Designing a Three-Helix Binder for a Lipocalin-Like Domain

The target is a lipocalin-like domain-containing protein from Cytophagales, and the site poses a mixed chemical problem. Its strands present greasy side chains such as Leu47, Val95 and Ala97, while the loops around them carry polar or charged groups such as Thr42, Asn93 and Asp94. A binder needs nonpolar surface for the first and well-placed polar groups for the second, without burying charge where nothing answers it.

The binder is a 74-residue bundle of three helices. Helix 3 supplies most of the contacts, and helices 1 and 2 reach the loops on either side. Every structure and every outcome described here is computed; none has been measured.

Target sequence: MKKLNTFFAGLMLLLLSLQVNAQTKKGVDYFEGKWKIAIPGTPLGDLKRLIILEKKDNGLSGVVKDDATGKEIAKISKVEVKDNEITIYYNANDVDAVLLLTRKDDEHVAGNLLEAYTVEGIRVKE
Starting binder sequence: MNEETKELIKIFEEFIKIIVREFGKKKGKKILKAILKEIKKILKDASSSGPPEEIIKFLKELIKQVEIALLQLN

A model of the two together, with the target as the first chain:
């Protein structure tokens, strides 16, 4: 009886520990990679982009591409990284874009562009 | 923001669509950049005069509409 209860308690602690470790990927480690983002309801229809983020020094750098053509739209000027959130800065067509992305789960982000347009995003797997 | 202001913003959105449709991407970008510059100038000048907060909010909304269109017109 005592040994069985101790085994279940140990197993529960182990399972809980594994869940916590799976949820600890954050910041640069979480956001590095490729992200397809979509912004519905703009004046010119839906905006879709591919964001490629790479580790550089202490943070992230990368590029913004057209999702359909793969053409480079802009190089990212700056990325501000927090545990569950990044802010991506780039300039295109003389507009200083500010793209906020917040972690939703391992595969999804949500946020806004220009503090106005709702953004949804999904990780691209290789 | 009131219903009349929301309607003006929708009319401005249609104006952006018409510009792009009628002039194409290259000329449309040039026109939208000029419009953006003028709206930003109006906002800057208005801010010096202490206008109603609703006017500032409206101008900022128009700016965002032009900005997102320009970001889309790669």
């Amino acid at each position: 009886m005592k040994k069985l209860n101790t085994f279940f308690a140990g197993l529960m602690l182990l399972l809980l520990s594994l869940q916590v470790n799976a949820q600890t990927k954050k910041g640069v480690d979480y956001f590095e990679g490729k992200w397809k983002i979509a912004i519905p309801g703009t004046p010119l229809g839906d905006l879709k982009r591919l964001i490629i983020l790479e580790k550089k020094d202490n943070g992230l750098s990368g590029v913004v591409k057209d999702d359909a053509t793969g053409k480079e739209i802009a190089k990212i000027s700056k990325v501000e990284v927090k545990d569950n959130e990044i802010t991506i800065y780039y300039n295109a067509n003389d507009v200083d874009a500010v793209l906020l992305l917040t972690r939703k789960d391992d595969e999804h982000v949500a946020g806004n562009l220009l503090e106005a347009y709702t953004v949804e995003g999904i990780r691209v797997k290789e | 923001m009131n219903e009349e202001t929301k309607e003006l913003i929708k009319i401005f959105e249609e104006f952006i669509k018409i510009i792009v449709r009628e002039f194409g991407k290259k000329k449309g970008k040039k026109i939208l950049k000029a419009i953006l510059k003028e709206i930003k100038k109006i906002l800057k000048d208005a801010s010096s005069s202490g206008p109603p907060e609703e006017i500032i909010k409206f101008l900022k909304e128009l700016i965002k509409q032009v900005e997102i269109a320009l970001l889309q017109l790669n």

The starting binder is the first working design. Each mutant is compared with the working design of the moment and replaces it only if predicted to be better.

Mutant 1. Logged: leucine 70 to aspartate. Predicted affinity for the target: much worse. The working design stays as it was. In helix 3, the binder's Leu70 packs against the target's Asn93 and Val95, and its backbone hydrogen-bonds to Asn93. With aspartate, the model no longer places the residue with any confidence. A likely reason is that a negative charge is a poor replacement for a greasy side chain beside Val95.

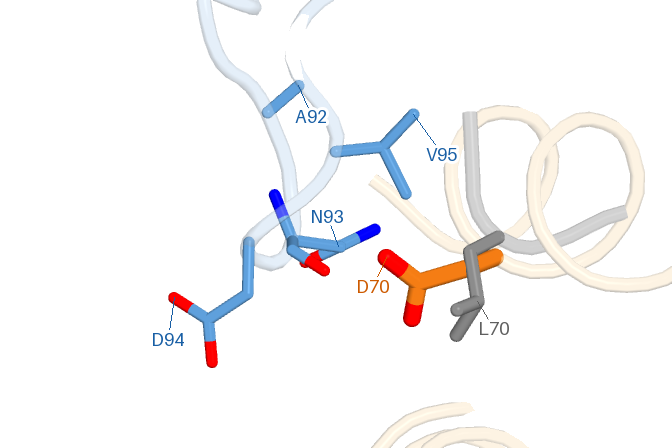
Leucine 70 to aspartate, laid onto the earlier design's pose, with the old side chain in gray, the new one in orange and target residues Ala92, Asn93, Asp94 and Val95 in blue. Only one of the repeated predictions is pictured each time, with dashes for its possible hydrogen bonds; the text counts only contacts that most of the models share.

Mutant 2. For valine 20 to alanine, predicted binding to the target is lower, so the mutation is dropped. Val20 sits in helix 1 and packs on the target's Leu44. Alanine still touches Leu44, and the binder's Lys29 picks up packing on Asn93. The probable cost is size: alanine offers Leu44 less nonpolar surface.

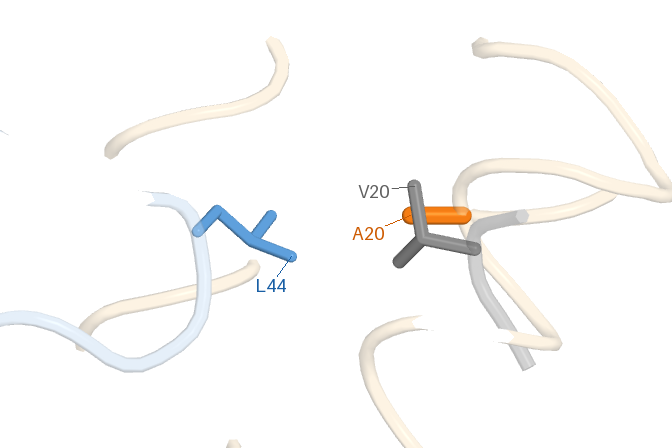
Valine 20 to alanine, beside target residue Leu44.

Mutant 3. Introduced into the binder together, lysine 29 to tryptophan, lysine 64 to isoleucine, glutamate 67 to leucine and leucine 71 to alanine give a predicted affinity that is severely compromised. The working design is kept. Before, Lys29 only grazes Asn93, Lys64 packs on Ala116 and bonds through its backbone to Tyr117, and Glu67 packs on Val95. Leu71 reaches Ala92, Val95, Ala97, Leu113 and Leu114, with a backbone hydrogen bond to Arg49. Afterward, none of the four has a dependable position. Shrinking Leu71 may contribute, since it gives up much nonpolar surface, but the four mutations cannot be separated.

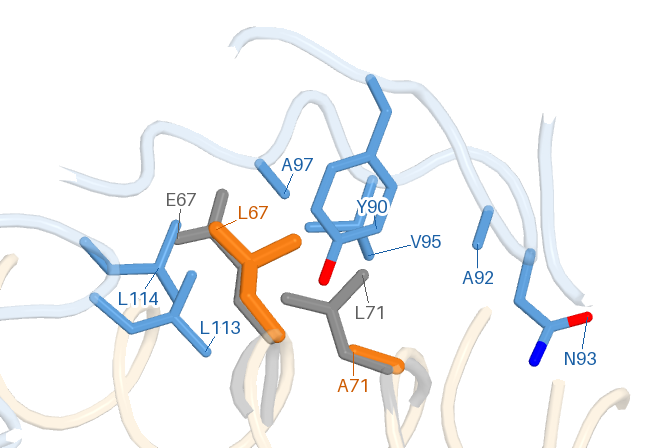
Leucine 71 to alanine and glutamate 67 to leucine, laid onto the earlier design's pose, with target residues Tyr90, Ala92, Asn93, Val95, Ala97, Leu113 and Leu114.

Mutant 4. Engineered into the working design, the valine 20 to tyrosine mutation is predicted to preserve binding to the target, at about the same level. It is not adopted. Both side chains pack on Leu44. Tyrosine is larger than valine and partly polar, but its aromatic ring can still cover a leucine, which may be why this swap is tolerated.

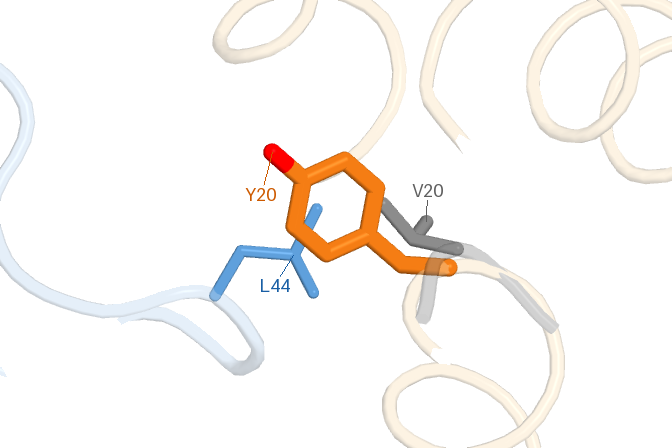
Valine 20 to tyrosine, beside target residue Leu44.

Mutant 5. The variant carrying glutamate 13 to glutamine and leucine 70 to valine is predicted to lose affinity for the target, and the working design stands. Glu13, in helix 1, packs on Pro43, and so does glutamine. Valine 70 keeps both the packing on Asn93 and Val95 and the backbone bond to Asn93. Ile16 gains contact with Pro43 and Leu44, and Lys29 gains a hydrogen bond to Asn93, while Leu71 loses Leu113. On balance the contacts do not explain the drop, and the two mutations are not resolved from each other.

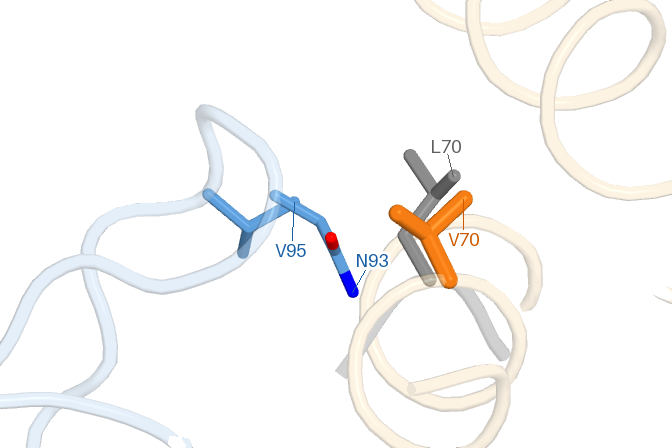
Leucine 70 to valine, beside target residues Asn93 and Val95.

Mutant 6. The thing to know about glutamate 13 to glutamine, isoleucine 68 to glutamate, leucine 71 to valine and glutamine 72 to methionine is that together they are predicted to weaken the interaction with the target severely. None is carried forward. Glutamine 13 loses its hold on Pro43. Ile68 had packed on Thr42, Pro43, Leu113 and Tyr117; glutamate keeps Tyr117, adding a hydrogen bond there, and touches Leu114. Valine 71 gives up Ala92 and the backbone bond to Arg49. Gln72 had hydrogen-bonded to Thr42 and to the backbone of Leu44, Gly45 and Asp46; methionine replaces those bonds with mostly greasy packing. A charge in place of Ile68 is one plausible cost among several.

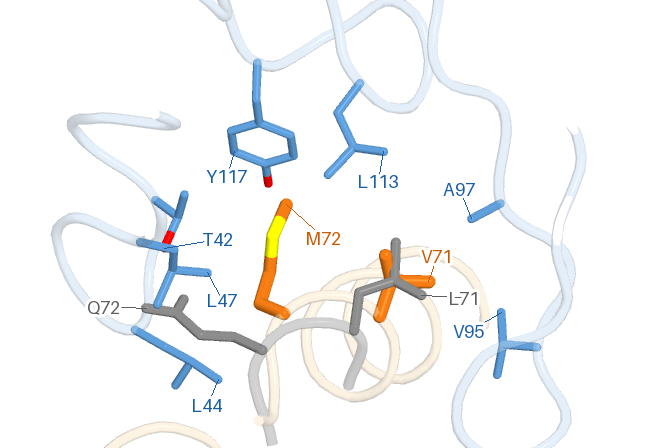
Leucine 71 to valine and glutamine 72 to methionine, with target residues Thr42, Leu44, Leu47, Val95, Ala97, Leu113 and Tyr117.

Mutant 7. Logged: leucine 36 to glutamine with leucine 71 to tryptophan. Predicted affinity for the target: much worse. The working design is unchanged. Leu36, in helix 2, only brushes Val95, whereas Leu71 is surrounded by target side chains. Neither replacement settles into a trustworthy position. Tryptophan is much bulkier than leucine and may not fit the space at 71, although the glutamine could share the blame.

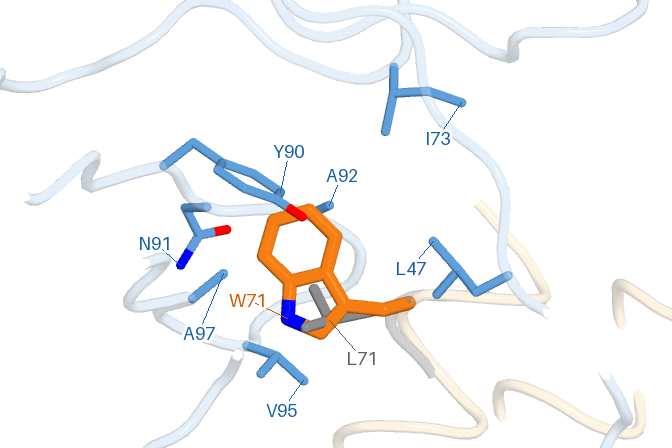
Leucine 71 to tryptophan, laid onto the earlier design's pose, with target residues Leu47, Ile73, Tyr90, Asn91, Ala92, Val95 and Ala97.

Mutant 8. For glutamate 13 to lysine together with leucine 36 to methionine, predicted binding to the target is lower, and neither mutation is kept. Lysine 13 still packs on Pro43 despite its reversed charge. Methionine 36 still grazes Val95 and now Asp94 as well. These contacts are nearly unchanged, so they leave the loss unexplained.

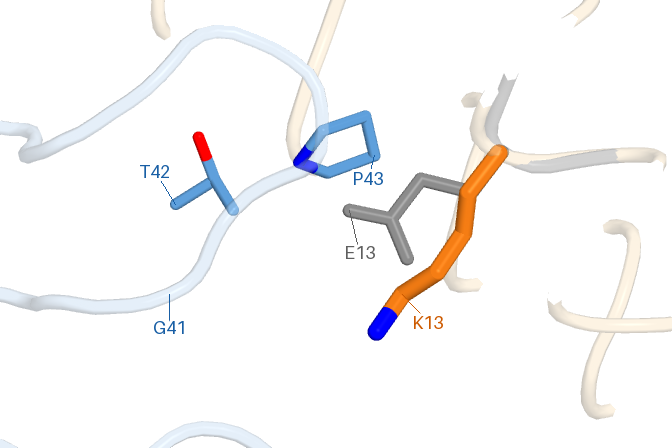
Glutamate 13 to lysine, beside target residues Gly41, Thr42 and Pro43.

Mutant 9. Introduced into the binder, leucine 70 to methionine and leucine 71 to valine give a predicted affinity that is severely compromised. The working design remains. Both replacements are nonpolar, yet the model finds no reliable placement for either, leaving the Asn93 and Arg49 backbone bonds in doubt. Greasiness alone therefore seems insufficient here; side-chain size and shape may matter too, though the pair cannot be divided.

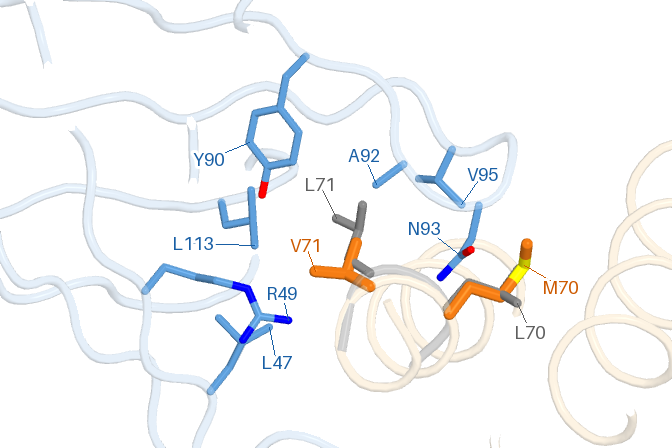
Leucine 71 to valine and leucine 70 to methionine, laid onto the earlier design's pose, with target residues Leu47, Arg49, Tyr90, Ala92, Asn93, Val95 and Leu113.

Mutant 10. Engineered into the working design, the leucine 70 to isoleucine and leucine 73 to alanine mutations are predicted to loosen binding to the target greatly, and they are set aside. Leu73, near the end of helix 3, packs on Leu44. Isoleucine is as greasy as leucine but differently branched, while alanine is simply smaller. Neither new residue is placed confidently. Lost nonpolar cover on Leu44 is a possible factor, but the two changes are confounded.

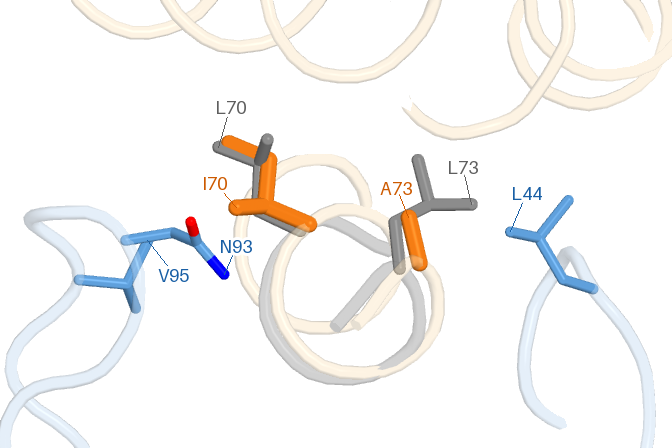
Leucine 70 to isoleucine and leucine 73 to alanine, with target residues Leu44, Asn93 and Val95.

Mutant 11. The variant with leucine 70 to histidine and leucine 73 to isoleucine is predicted to lose a great deal of affinity for the target. The working design carries on. Once more the positions facing Asn93, Val95 and Leu44 become uncertain in the model. Histidine is more polar than leucine and probably a weaker partner for Val95, but the change at 73 was made alongside it.

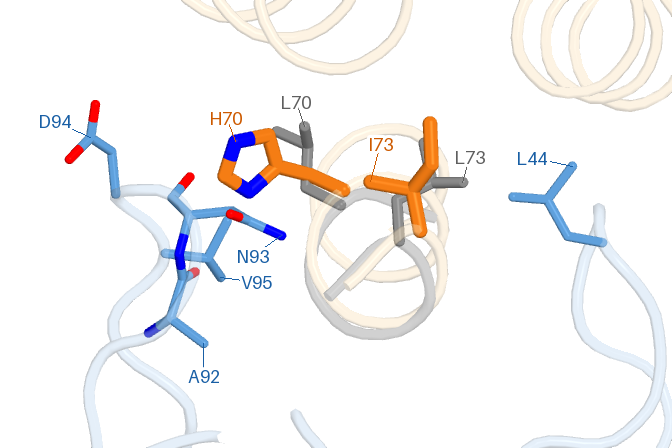
Leucine 70 to histidine and leucine 73 to isoleucine, laid onto the earlier design's pose, with target residues Leu44, Ala92, Asn93, Asp94 and Val95.

Mutant 12. The thing to know about glutamine 65 to valine is that it is predicted to strengthen the interaction with the target. It enters the working design. Gln65, in helix 3, packs on Pro43; valine makes only light contact with Pro43 and Tyr117. The mutation swaps a polar side chain for a nonpolar one, but its direct contacts are thinner, so they do not account for the gain.

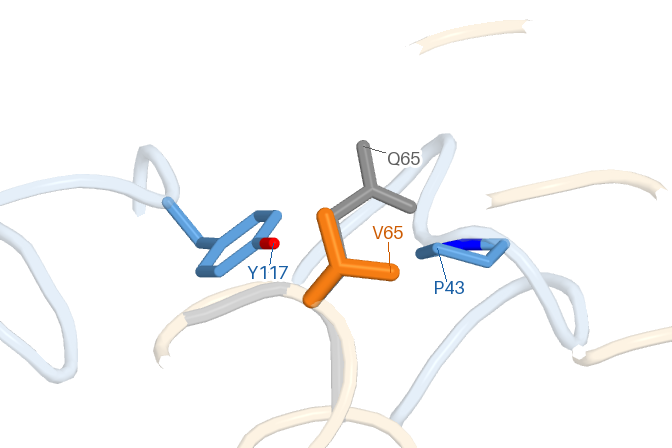
Glutamine 65 to valine, beside target residues Pro43 and Tyr117.

Mutant 13. Logged: lysine 17 to arginine with glutamine 72 to tyrosine. Predicted affinity for the target: improved. Both join valine 65 in the working design. In helix 1, Lys17 packs on Pro43; arginine does the same and adds a side-chain hydrogen bond to that residue's backbone. Tyrosine 72 gives up the glutamine's bonds to Thr42 and to the backbone of Gly45 and Asp46, but keeps the one to Leu44's backbone and packs on Leu44, Gly45, Asp46 and Leu47. Tyrosine may suit this loop because it joins a broad aromatic ring to a polar group. How the gain divides between the two mutations is unknown.

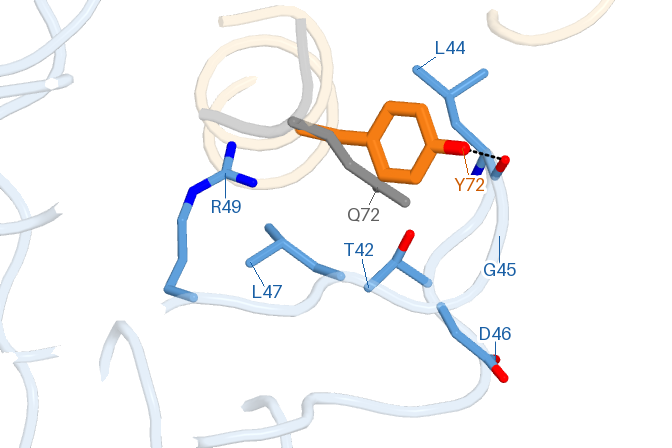
Glutamine 72 to tyrosine, with target residues Thr42, Leu44, Gly45, Asp46, Leu47 and Arg49.

Mutant 14. For alanine 69 to tyrosine together with leucine 70 to alanine, predicted binding to the target is far lower. Both are discarded. Ala69 is a small residue packed on Leu44, next to Leu70 with its contacts to Asn93 and Val95. The pair puts bulk where there was little and removes it where there was more, and the model loses confidence in both positions. Either size change could be responsible.

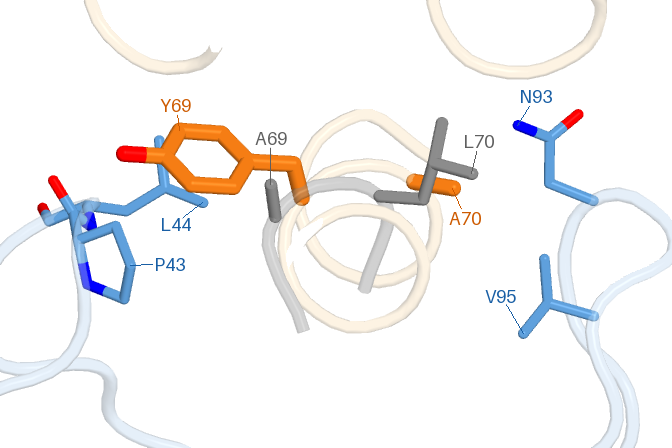
Leucine 70 to alanine and alanine 69 to tyrosine, with target residues Pro43, Leu44, Asn93 and Val95.

Mutant 15. Introduced into the binder, lysine 64 to alanine gives a predicted affinity that is conserved, roughly level with the working design, which is retained. Lys64 packs on Ala116 and makes a backbone hydrogen bond to Tyr117. Alanine leaves only faint contact with Leu114, Ala116 and Tyr117. The long charged side chain thus appears to contribute little at this spot.

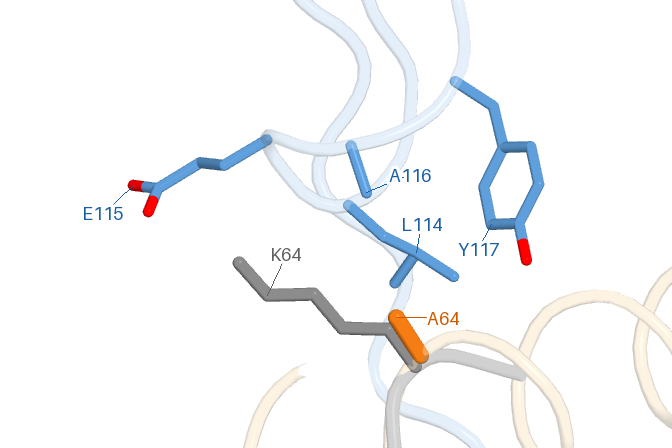
Lysine 64 to alanine, beside target residues Leu114, Glu115, Ala116 and Tyr117.

Mutant 16. Engineered into the working design, the arginine 17 to glutamate and glutamate 67 to lysine mutations are predicted to preserve binding to the target, at about the same level. They are not adopted. Glutamate 17 loses the hydrogen bond and packing at Pro43 and packs on Leu44 instead. Lysine 67 keeps Val95 and adds Leu114, which Ile68 gives up. Both sites seem to accept either charge, although one mutation could be masking the other.

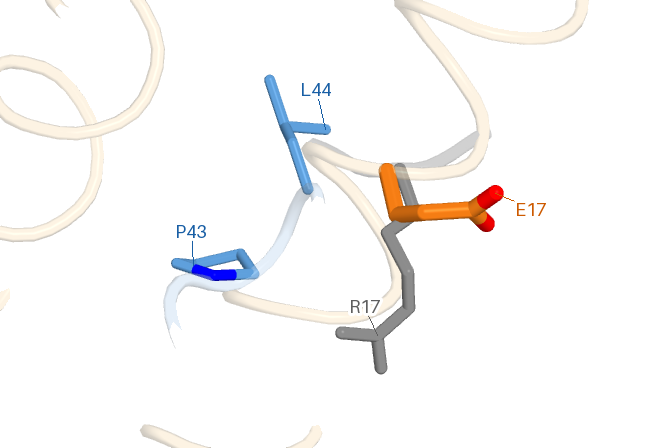
Arginine 17 to glutamate, beside target residues Pro43 and Leu44.

Mutant 17. The glutamate 13 to tryptophan variant is predicted to lose affinity for the target, so glutamate stays. Tryptophan still packs on Pro43 and adds Thr42. The interface gains contact yet the prediction falls, and the contacts offer no explanation.

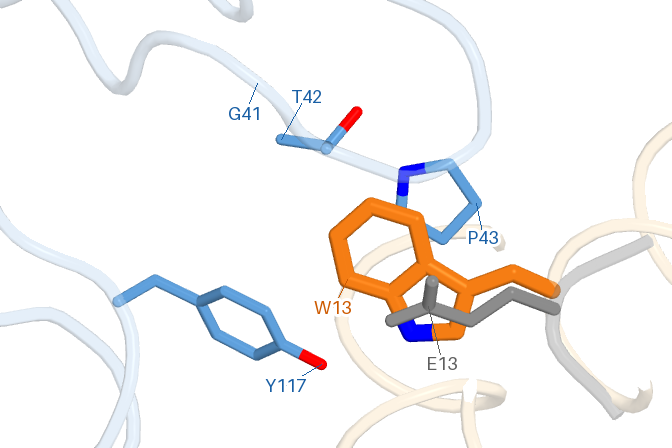
Glutamate 13 to tryptophan, beside target residues Gly41, Thr42, Pro43 and Tyr117.

Mutant 18. The thing to know about isoleucine 68 to tyrosine with leucine 71 to methionine is that together they are predicted to weaken the interaction with the target severely. The working design holds. Tyrosine 68 reaches Ile39 but gives up Pro43 and Leu114. Methionine 71 keeps the backbone bond to Arg49 and gains Tyr90, but loses Ala92 and Leu114. Elsewhere, Val20 comes away from Leu44 and Tyr72 from Leu47. The larger tyrosine may disturb the packing around it, but methionine could equally be at fault.

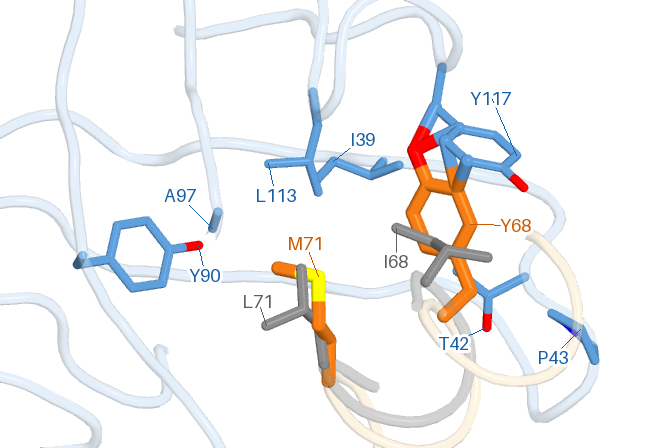
Leucine 71 to methionine and isoleucine 68 to tyrosine, with target residues Ile39, Thr42, Pro43, Tyr90, Ala97, Leu113 and Tyr117.

Mutant 19. Logged: lysine 29 to isoleucine, glutamate 61 to tyrosine, alanine 69 to serine and asparagine 74 to alanine. Predicted affinity for the target: improved. All four are adopted. Isoleucine 29 packs on Asn93, which lysine had only grazed. Tyrosine 61 lightly meets Tyr117, where glutamate had no steady contact. Serine 69 still packs on Leu44. Alanine 74, at the chain's end, trades packing on Ile73 for light touches on Arg49, Ile73, Ala92 and Asn93. Ile16 gains Leu44, and Lys64 exchanges its backbone bond to Tyr117 for a side-chain bond to Leu114's backbone. Less welcome, Lys25 now sits near the target's Lys71, a like charge. Removing the charge at 29 may help nonpolar packing, but no single mutation can claim the gain.

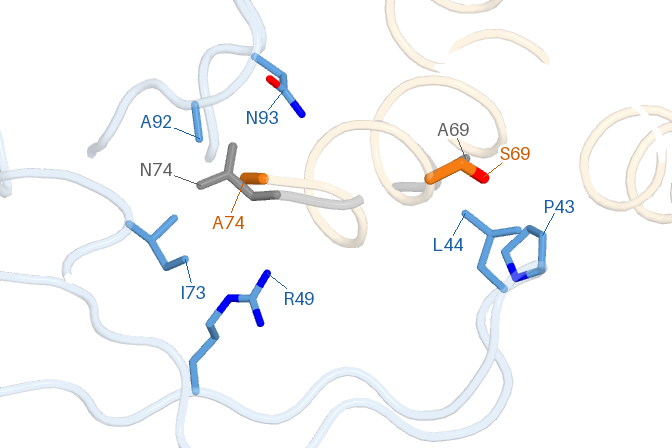
Asparagine 74 to alanine and alanine 69 to serine, with target residues Pro43, Leu44, Arg49, Ile73, Ala92 and Asn93.

This last mutant is the best design overall, predicted to bind far better than the starting binder. It carries arginine 17, isoleucine 29, tyrosine 61, valine 65, serine 69, tyrosine 72 and alanine 74.

Final binder sequence: MNEETKELIKIFEEFIRIIVREFGKKKGIKILKAILKEIKKILKDASSSGPPEEIIKFLKYLIKVVEISLLYLA

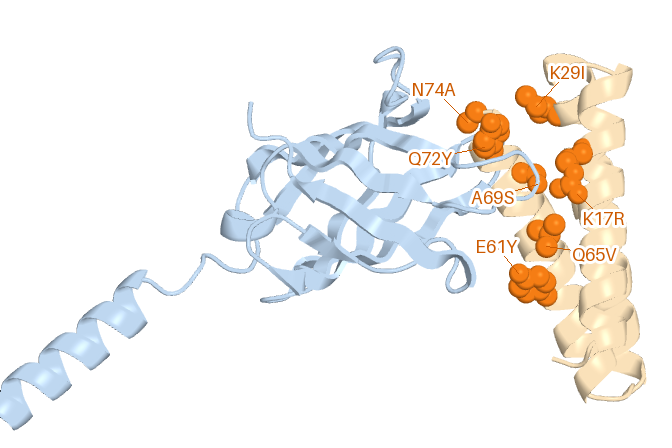
The whole final complex, with the target in pale blue, the binder in pale orange and the side chains that differ from the start shown as orange spheres.

What does this target want from a binder? The predictions favor a greasy core on helix 3, centered on Leu70 and Leu71. At 70, aspartate alone is predicted to be very costly, and no other replacement appears in an improved design, though all of those came with partners. At 71, alanine, valine, tryptophan and methionine each appear only in combinations with large predicted losses, so keeping leucine is the cautious choice. Ile68 and Leu73 also look worth keeping, but they were changed only alongside 70 or 71, so their own weight is unknown.

Around that core, the loop from Thr42 to Leu47 favors side chains that pack and can also hydrogen-bond. Tyrosine 72 fits that description, with arginine 17 as its untested partner in the gain. Position 20 wants enough bulk to cover Leu44: valine or tyrosine holds up, while alanine falls short. Valine is favored at 65, for reasons the contacts do not show. Glutamate is best left at 13, since tryptophan alone lowers the prediction and glutamine and lysine appear only in weaker combinations. Positions 17, 64 and 67 seem more forgiving, the first and last judged only as a pair. Lys33, which forms a salt bridge with Asp94, was never varied; its opposite charge makes it sensible to keep.

Above all, the predictions advise against putting charge at 70, and against resizing the central leucines on the assumption that any greasy side chain will do.